A glutamate projecting from a helix, with an aspartate right beside it, marked this site on a stress-response A/B barrel domain-containing protein from Cyanophyceae. The binder was a 118-residue nanobody. Structures and binding outcomes alike were computer predictions, not measurements.

Target: MANSVHHIVLFELAAATGTAETQTIIEDGLTLLGAIPGVLKVDLGLKARSDRDVHIKDYQLALYVQLESNAALDTYGPHPNHQEFLKRHKSKWTKVQVVDFFGQ

Starting nanobody: EVQLVESGGGLVQPGGSLTLSCAASGFTFRLAPMAWYRQAPGKKRELVAGIGRLGSPLYMDSVKGRFTISRDNAKNSVYLQMNSLRAEDTAVYYCAAINLRGRPPAYWGQGTLVTVSS

Modelled complex:
């Protein structure tokens, strides 16, 4: 039985990205990525806090995707909905960091 | 139980128009992104248009400028206005509610057939 995978992405957005444009990224991500087969959960939101020394600080937006398996992560990347999300929004981030880890 | 009931499909000539409707129940409609998908004979089901929780629409390139998606949270309904229809738009159209919190990733209606033929 394969373990689920938690896929976390931190986006640093271009300085010109305004509040309305950021909300559009969020809504597009929820709509496009949420329907991908093998996705168990998706959320996308603004940084909640970074006031502790141990917080990662240099991002504005985070994506969380729970995938049913590592194989599902392999199909997630090339999926047409994910590619459409990138087509619409990839130019808006200046830095992307990814953490992938197995669920228990 | 989640229910999505599509209506408004039919036979239409090329260049014509149709409005599809989807009535939703069994979930908190205003919190779910909604979408229309279609499946032509012999093809995979494909996204046509989506609409976020706050009404932000998105369209695939094949329908952009011709189709308009909208939602009415008071009526728990989503709509697809289809203009300038082409033979290539012939398909069964499915309403989808995106499930952000688990399986299945989306809930689907039974579909409504749109046939574009001269």
């Amino acid at each position: 039985m394969a373990n689920s995978v938690h896929h976390i992405v931190l986006f640093e957005l271009a300085a010109a990205t305004g509040t309305a444009e950021t909300q559009t990224i969020i809504e597009d991500g929820l709509t496009l990525l949420g329907a991908i087969p093998g996705v168990l959960k998706v959320d996308l939101g603004l940084k909640a806090r970074s006031d502790r020394d141990v917080h990662i600080k240099d991002y504005q937006l985070a994506l969380y995707v729970q995938l049913e398996s590592n194989a599902a992560l392999d199909t997630y990347g090339p999926h047409p909905n994910h590619q459409e999300f990138l087509k619409r929004h990839k130019s808006k981030w200046t830095k992307v960091q990814v953490v992938d880890f197995f669920g228990q | 139980e989640v229910q999505l009931v599509e209506s408004g499909g039919g036979l239409v000539q090329p260049g014509g128009s149709l409005t599809l409707s989807c009535a939703a129940s069994g979930f908190t409609f205003r919190l779910a992104p909604m979408a229309w998908y279609r499946q032509a004979p012999g093809k995979k089901r494909e996204l046509v248009a989506g609409i976020g929780r706050l009404g932000s629409p998105l369209y695939m390139d094949s329908v952009k400028g011709r189709f308009t998606i909208s939602r009415d949270n008071a009526k728990n309904s989503v709509y697809l206005q289809m203009n300038s229809l082409r033979a290539e738009d012939t398909a069964v159209y499915y309403c989808a509610a995106i499930n952000l919190r688990g399986r299945p990733p989306a809930y689907w209606g039974q579909g409504t057939l749109v046939t574009v033929s001269s």

Numbering runs sequentially along each chain and follows no antibody scheme. That glutamate, target E27, faced the nanobody's CDR2, while CDR3 reached target G34 and A35, and the framework met target N81, E84 and K87.

## Step 1: L58Q/G102M

In CDR2, L58 rested against target D28, T31 and L32; G102 in CDR3 had no lasting contact. L58Q/G102M rendered the binder far less potent in the prediction. The variant could not be placed reliably. A polar amide probably suited leucine's patch poorly, though the methionine may have contributed.

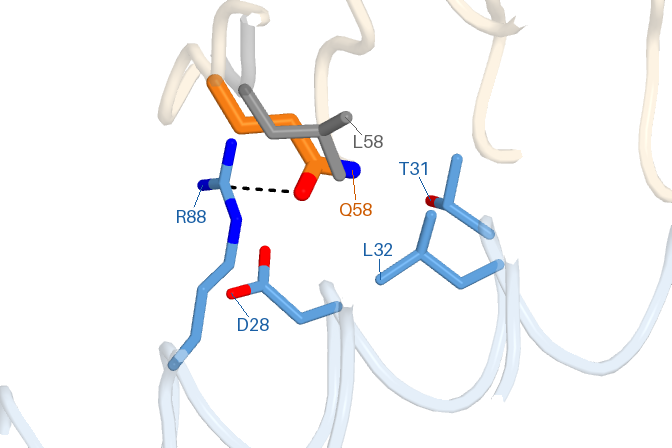
L58Q, with the old side chain gray, the new one orange, and target D28, T31, L32 and R88 blue. In every panel, a dashed line is a polar contact in that particular model; some don't hold up in repeat predictions, and the text doesn't count them.

## Step 2: L58D

L58D changed only that leucine, still lying over target D28, T31 and L32. There was reason to expect far weaker binding than the start's. No dependable pose emerged. Aspartate would remove hydrophobic surface and bring a negative charge toward target D28, a plausible double penalty.

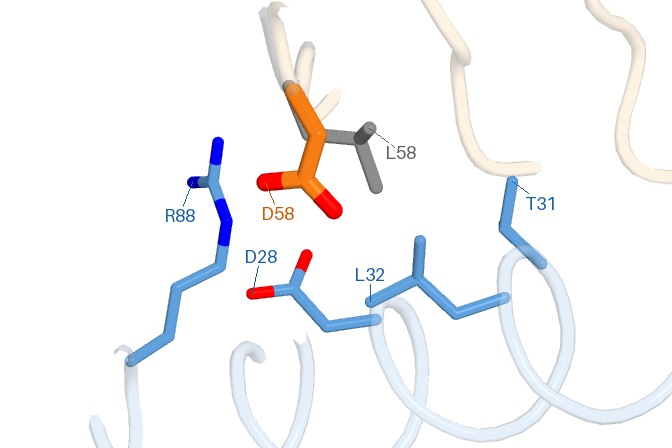
L58D laid onto the earlier pose, beside target D28, T31, L32 and R88.

## Step 3: R53G/R101H

R53 in CDR2 held target E27 by a salt bridge and a backbone hydrogen bond; R101 in CDR3 had no consistent partner. The modelled R53G/R101H variant engaged the target far less strongly than the start did. Its placement was uncertain. Losing the charge pair seemed the likelier cause, but neither edit was isolated.

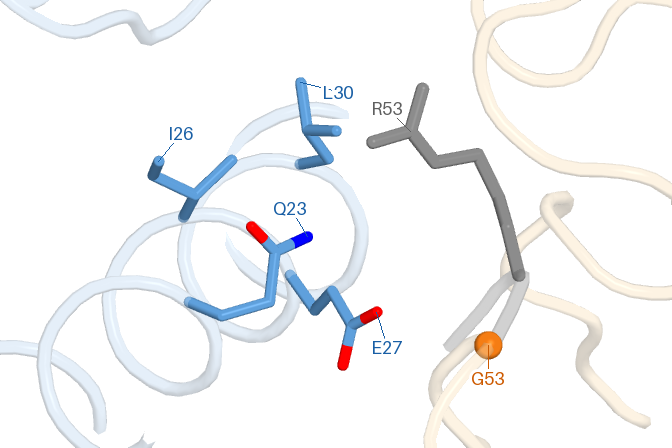
R53G beside target Q23, I26, E27 and L30.

## Step 4: R53D/L58K

R53D/L58K replaced both the arginine paired with target E27 and the leucine covering target T31 and L32. Predicted binding showed a large loss relative to the start. With no trustworthy pose, the explanation was conjecture: aspartate could repel target E27, and lysine would bring charge into a largely nonpolar contact.

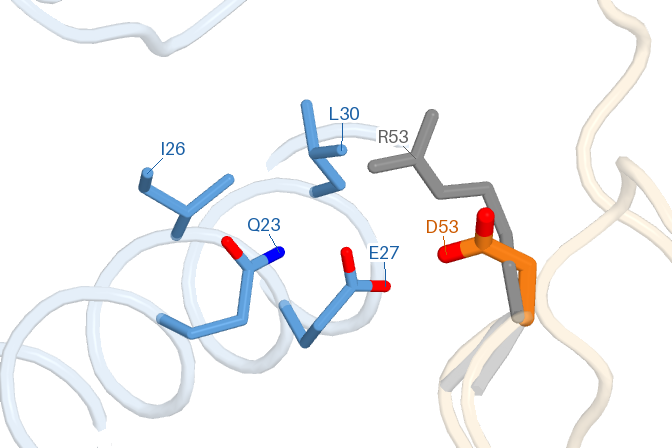
R53D laid onto the earlier pose, near target Q23, I26, E27 and L30.

## Step 5: S56R

S56 in CDR2 only grazed target T24 and D28. In the model, S56R appeared to leave the binder better at binding, and it was carried forward. The arginine lay against target T24 and formed a salt bridge with target D28. Its reach and charge apparently outweighed both the nearby positive charge of target R88 and the loss of the bridge from binder R53 to target E27.

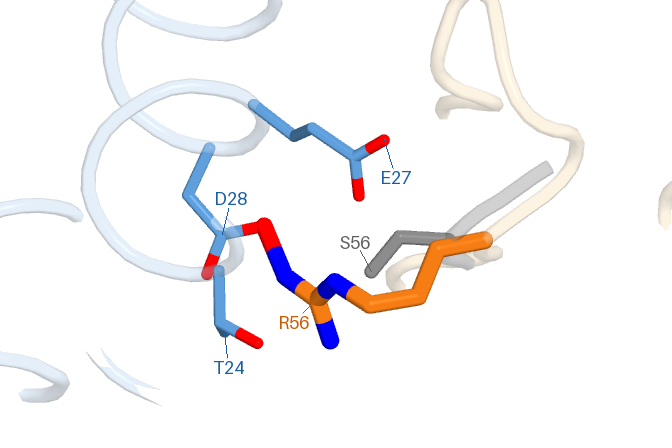
S56R with target T24, E27 and D28.

## Step 6: L54N/P105G

L54 in CDR2 now only brushed target Q23 and E27, while P105 in CDR3 leaned on target V39 and L40. L54N/P105G was predicted to render the binder more potent, and both edits were kept. N54 settled against target E27, G105 made a main-chain hydrogen bond with the backbone of target L40, and binder R53 regained its salt bridge. Glycine has the amide hydrogen and flexibility that proline lacks, which may have helped it pair with the strand, although the credit could not be divided.

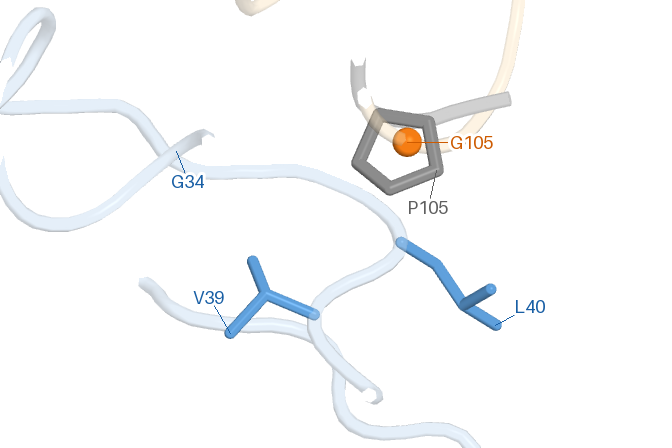
P105G with target G34, V39 and L40.

## Step 7: G52L/P104V

G52 in CDR2 lightly touched target E27 and T31, and P104 in CDR3 sat against target L40. G52L/P104V was expected to make binding far weaker than in the best design so far. L52 met target E27 and V104 kept proline's contact, but binder P33 left target L30 and T31, and binder R53 lost its backbone hydrogen bond. Bulk at position 52 may have propped the surfaces apart.

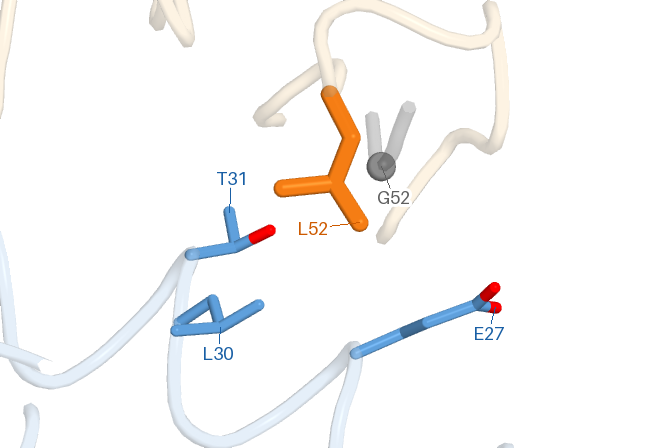
G52L with target E27, L30 and T31.

## Step 8: R53D/L58S

R53 again gripped target E27, and L58 now lay against target L32 and R88. The R53D/L58S variant was computed to engage the target far less strongly than the best design so far. It found no convincing placement. Charge reversal and lost hydrophobic cover were both plausible causes.

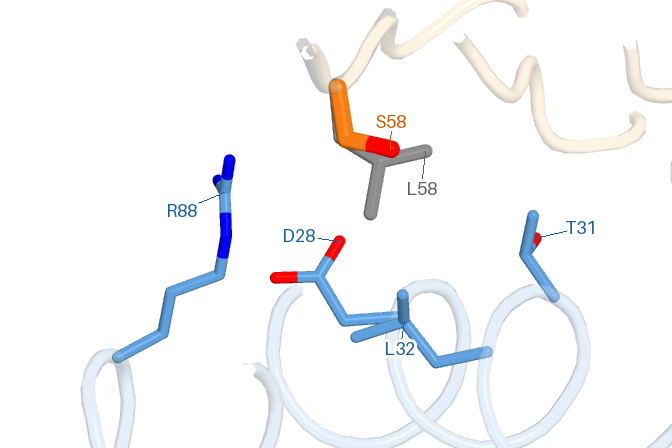
L58S laid onto the earlier pose, with target D28, T31, L32 and R88.

## Step 9: I98L

I98 in CDR3 covered target T31, G34 and A35. For I98L, predicted binding came out roughly level with the best design so far, so isoleucine stayed. Leucine kept the contacts with target T31 and A35, suggesting that this patch of small residues accepted either aliphatic shape.

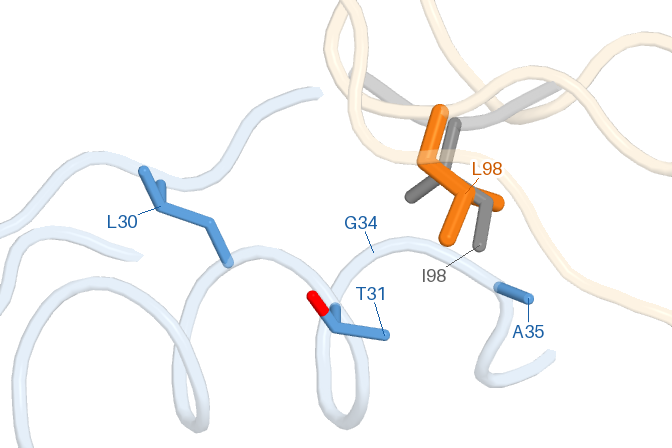
I98L with target L30, T31, G34 and A35.

## Step 10: R53M/R56H

R53M/R56H replaced the arginines bridged to target E27 and D28, respectively. In the model, it appeared to leave the binder worse at binding. M53 merely skimmed target E27 and L30. H56 contacted target T24 and E27 and hydrogen-bonded to target D28, while binder N54 gained a hydrogen bond to target E27. These bonds probably could not make up for the salt bridges.

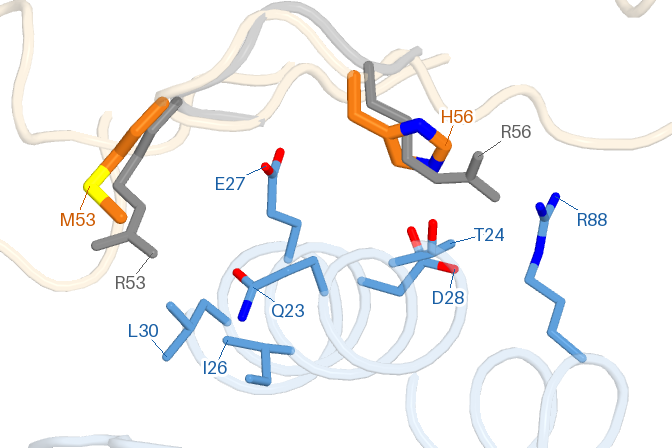
R53M and R56H with target residues including T24, E27, D28 and L30.

## Step 11: G52K/R56H

G52 sat just within reach of target E27 and T31, and R56 engaged target T24 and D28. G52K/R56H lowered the binder's predicted potency. K52 lay against target E27 and took over the bridge to target D28, but H56 had no stable contact. Binder R53 lost its backbone hydrogen bond and binder N54 its packing, so fitting in the lysine may have disturbed the loop.

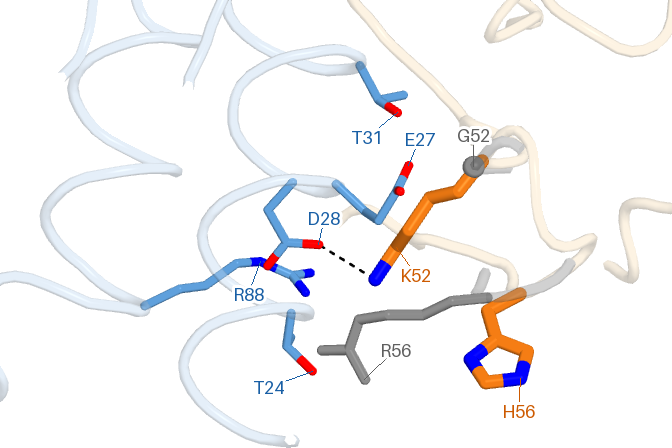
G52K and R56H with target T24, E27, D28, T31 and R88.

## Step 12: I51H/N54R

In CDR2, I51 made marginal contact with target T31, and N54 rested on target E27. There was reason to expect weaker binding from I51H/N54R. H51 had no steady partner, whereas R54 hydrogen-bonded to target Q23 and made a backbone hydrogen bond with target E27. Binder K64 drew near the like-charged target R88, but the contacts did not clearly explain the loss.

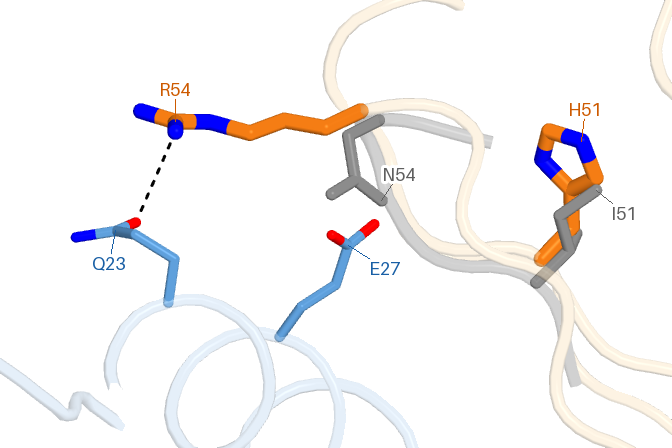
I51H and N54R with target Q23 and E27.

## Step 13: I98K/R103I

In CDR3, I98 lay across target T31, G34 and A35, while R103 grazed target L40. The modelled I98K/R103I variant engaged the target far less strongly than the best design so far. No reliable complex emerged. Since leucine had been tolerated at position 98, burying a charge there was the likelier problem.

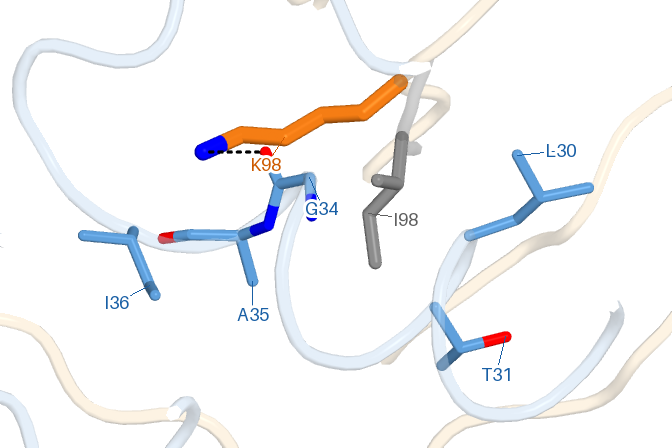
I98K with target L30, T31, G34, A35 and I36.

## Step 14: G50L

G50, at the base of CDR2, scarcely reached target T31. For G50L, computed binding showed a large loss against the best design so far. Leucine contacted target T31, L32 and A35, but binder Y37 lost its hold on target A35 and N81, and binder P33 left target L30. The added bulk seemed to act as a wedge, gaining contacts at its neighbours' expense.

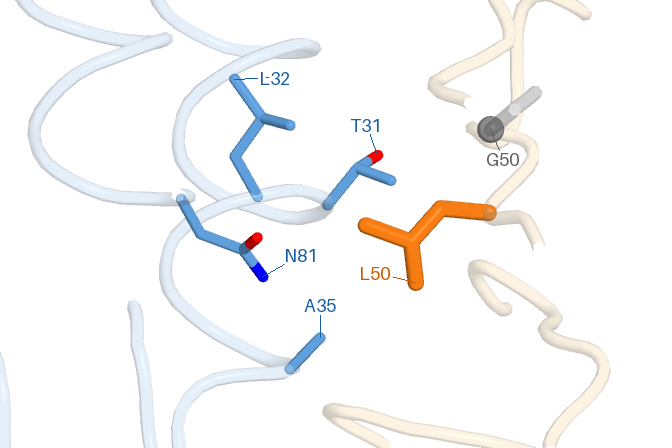
G50L with target T31, L32, A35 and N81.

## Step 15: L58A/G105Y

L58 contacted target L32 and R88, and G105 paired with the backbone of target L40. In the model, L58A/G105Y appeared to leave the binder far worse at binding. Its pose was unresolved. Alanine was probably too short to replace leucine, and tyrosine may have obstructed the backbone pairing.

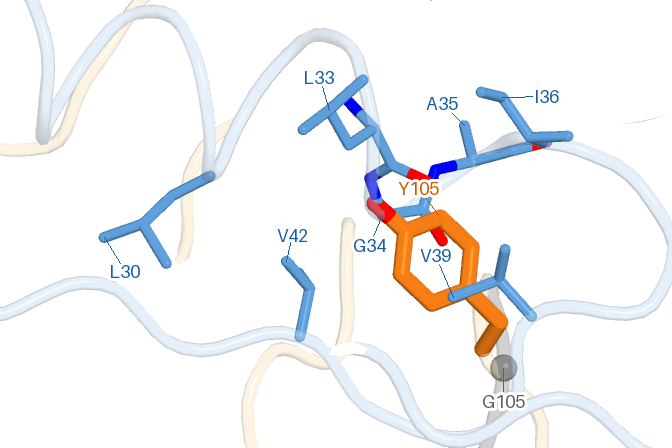
G105Y laid onto the earlier pose, among target residues including L33, G34, V39 and V42.

## Step 16: I51V/R103V

I51 and R103 made only glancing contact with target T31 and L40, respectively. I51V/R103V was predicted to render the binder more potent, and both edits were kept. The valines remained just as peripheral, although binder R53 added packing against target E27. The contacts explained little; an indirect effect on loop shape was possible.

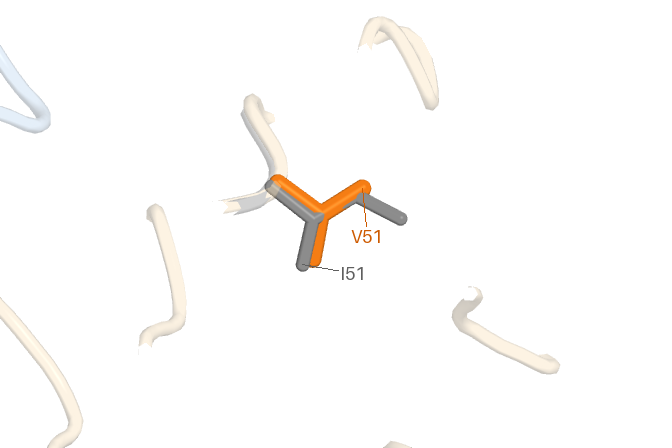
I51V, with no target residue close enough to be drawn.

## The resulting design

The best design overall carried I51V/L54N/S56R/R103V/P105G. Its predicted binding was far better than the start's, and its interface was modelled with confidence.

Final nanobody: EVQLVESGGGLVQPGGSLTLSCAASGFTFRLAPMAWYRQAPGKKRELVAGVGRNGRPLYMDSVKGRFTISRDNAKNSVYLQMNSLRAEDTAVYYCAAINLRGVPGAYWGQGTLVTVSS

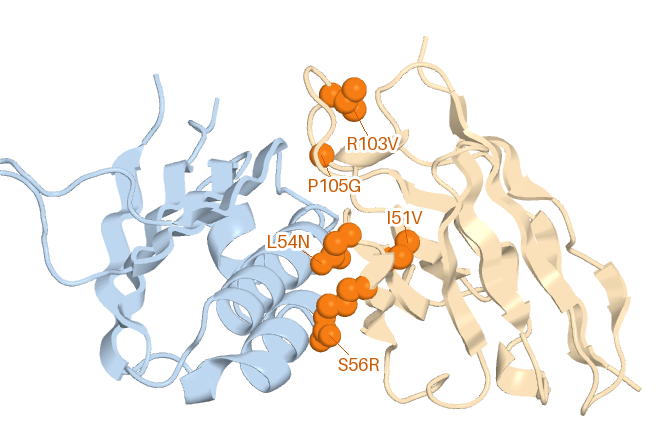
The final complex, with the target pale blue, the binder pale orange, and side chains that differ from the start as orange spheres.

The predictions favored arginines at binder positions 53 and 56, facing target E27 and D28. They also favored aliphatic cover for the same helix: leucine at 58 over target T31 and L32, and isoleucine or leucine at 98 over target T31 and A35. Asparagine at 54 and a backbone-pairing glycine at 105 were favored as a pair, as were valines at 51 and 103. Binder P33, Y37, M60 and D61 supplied further contacts but were never varied.

The things to avoid, on these predictions, were bulk in place of the glycines at 50 and 52, loss of the positive charge at 53 or 56, small, polar or charged residues at 58, and lysine at 98. Of these, only G50L and L58D were tested alone; the rest were inferred from paired edits.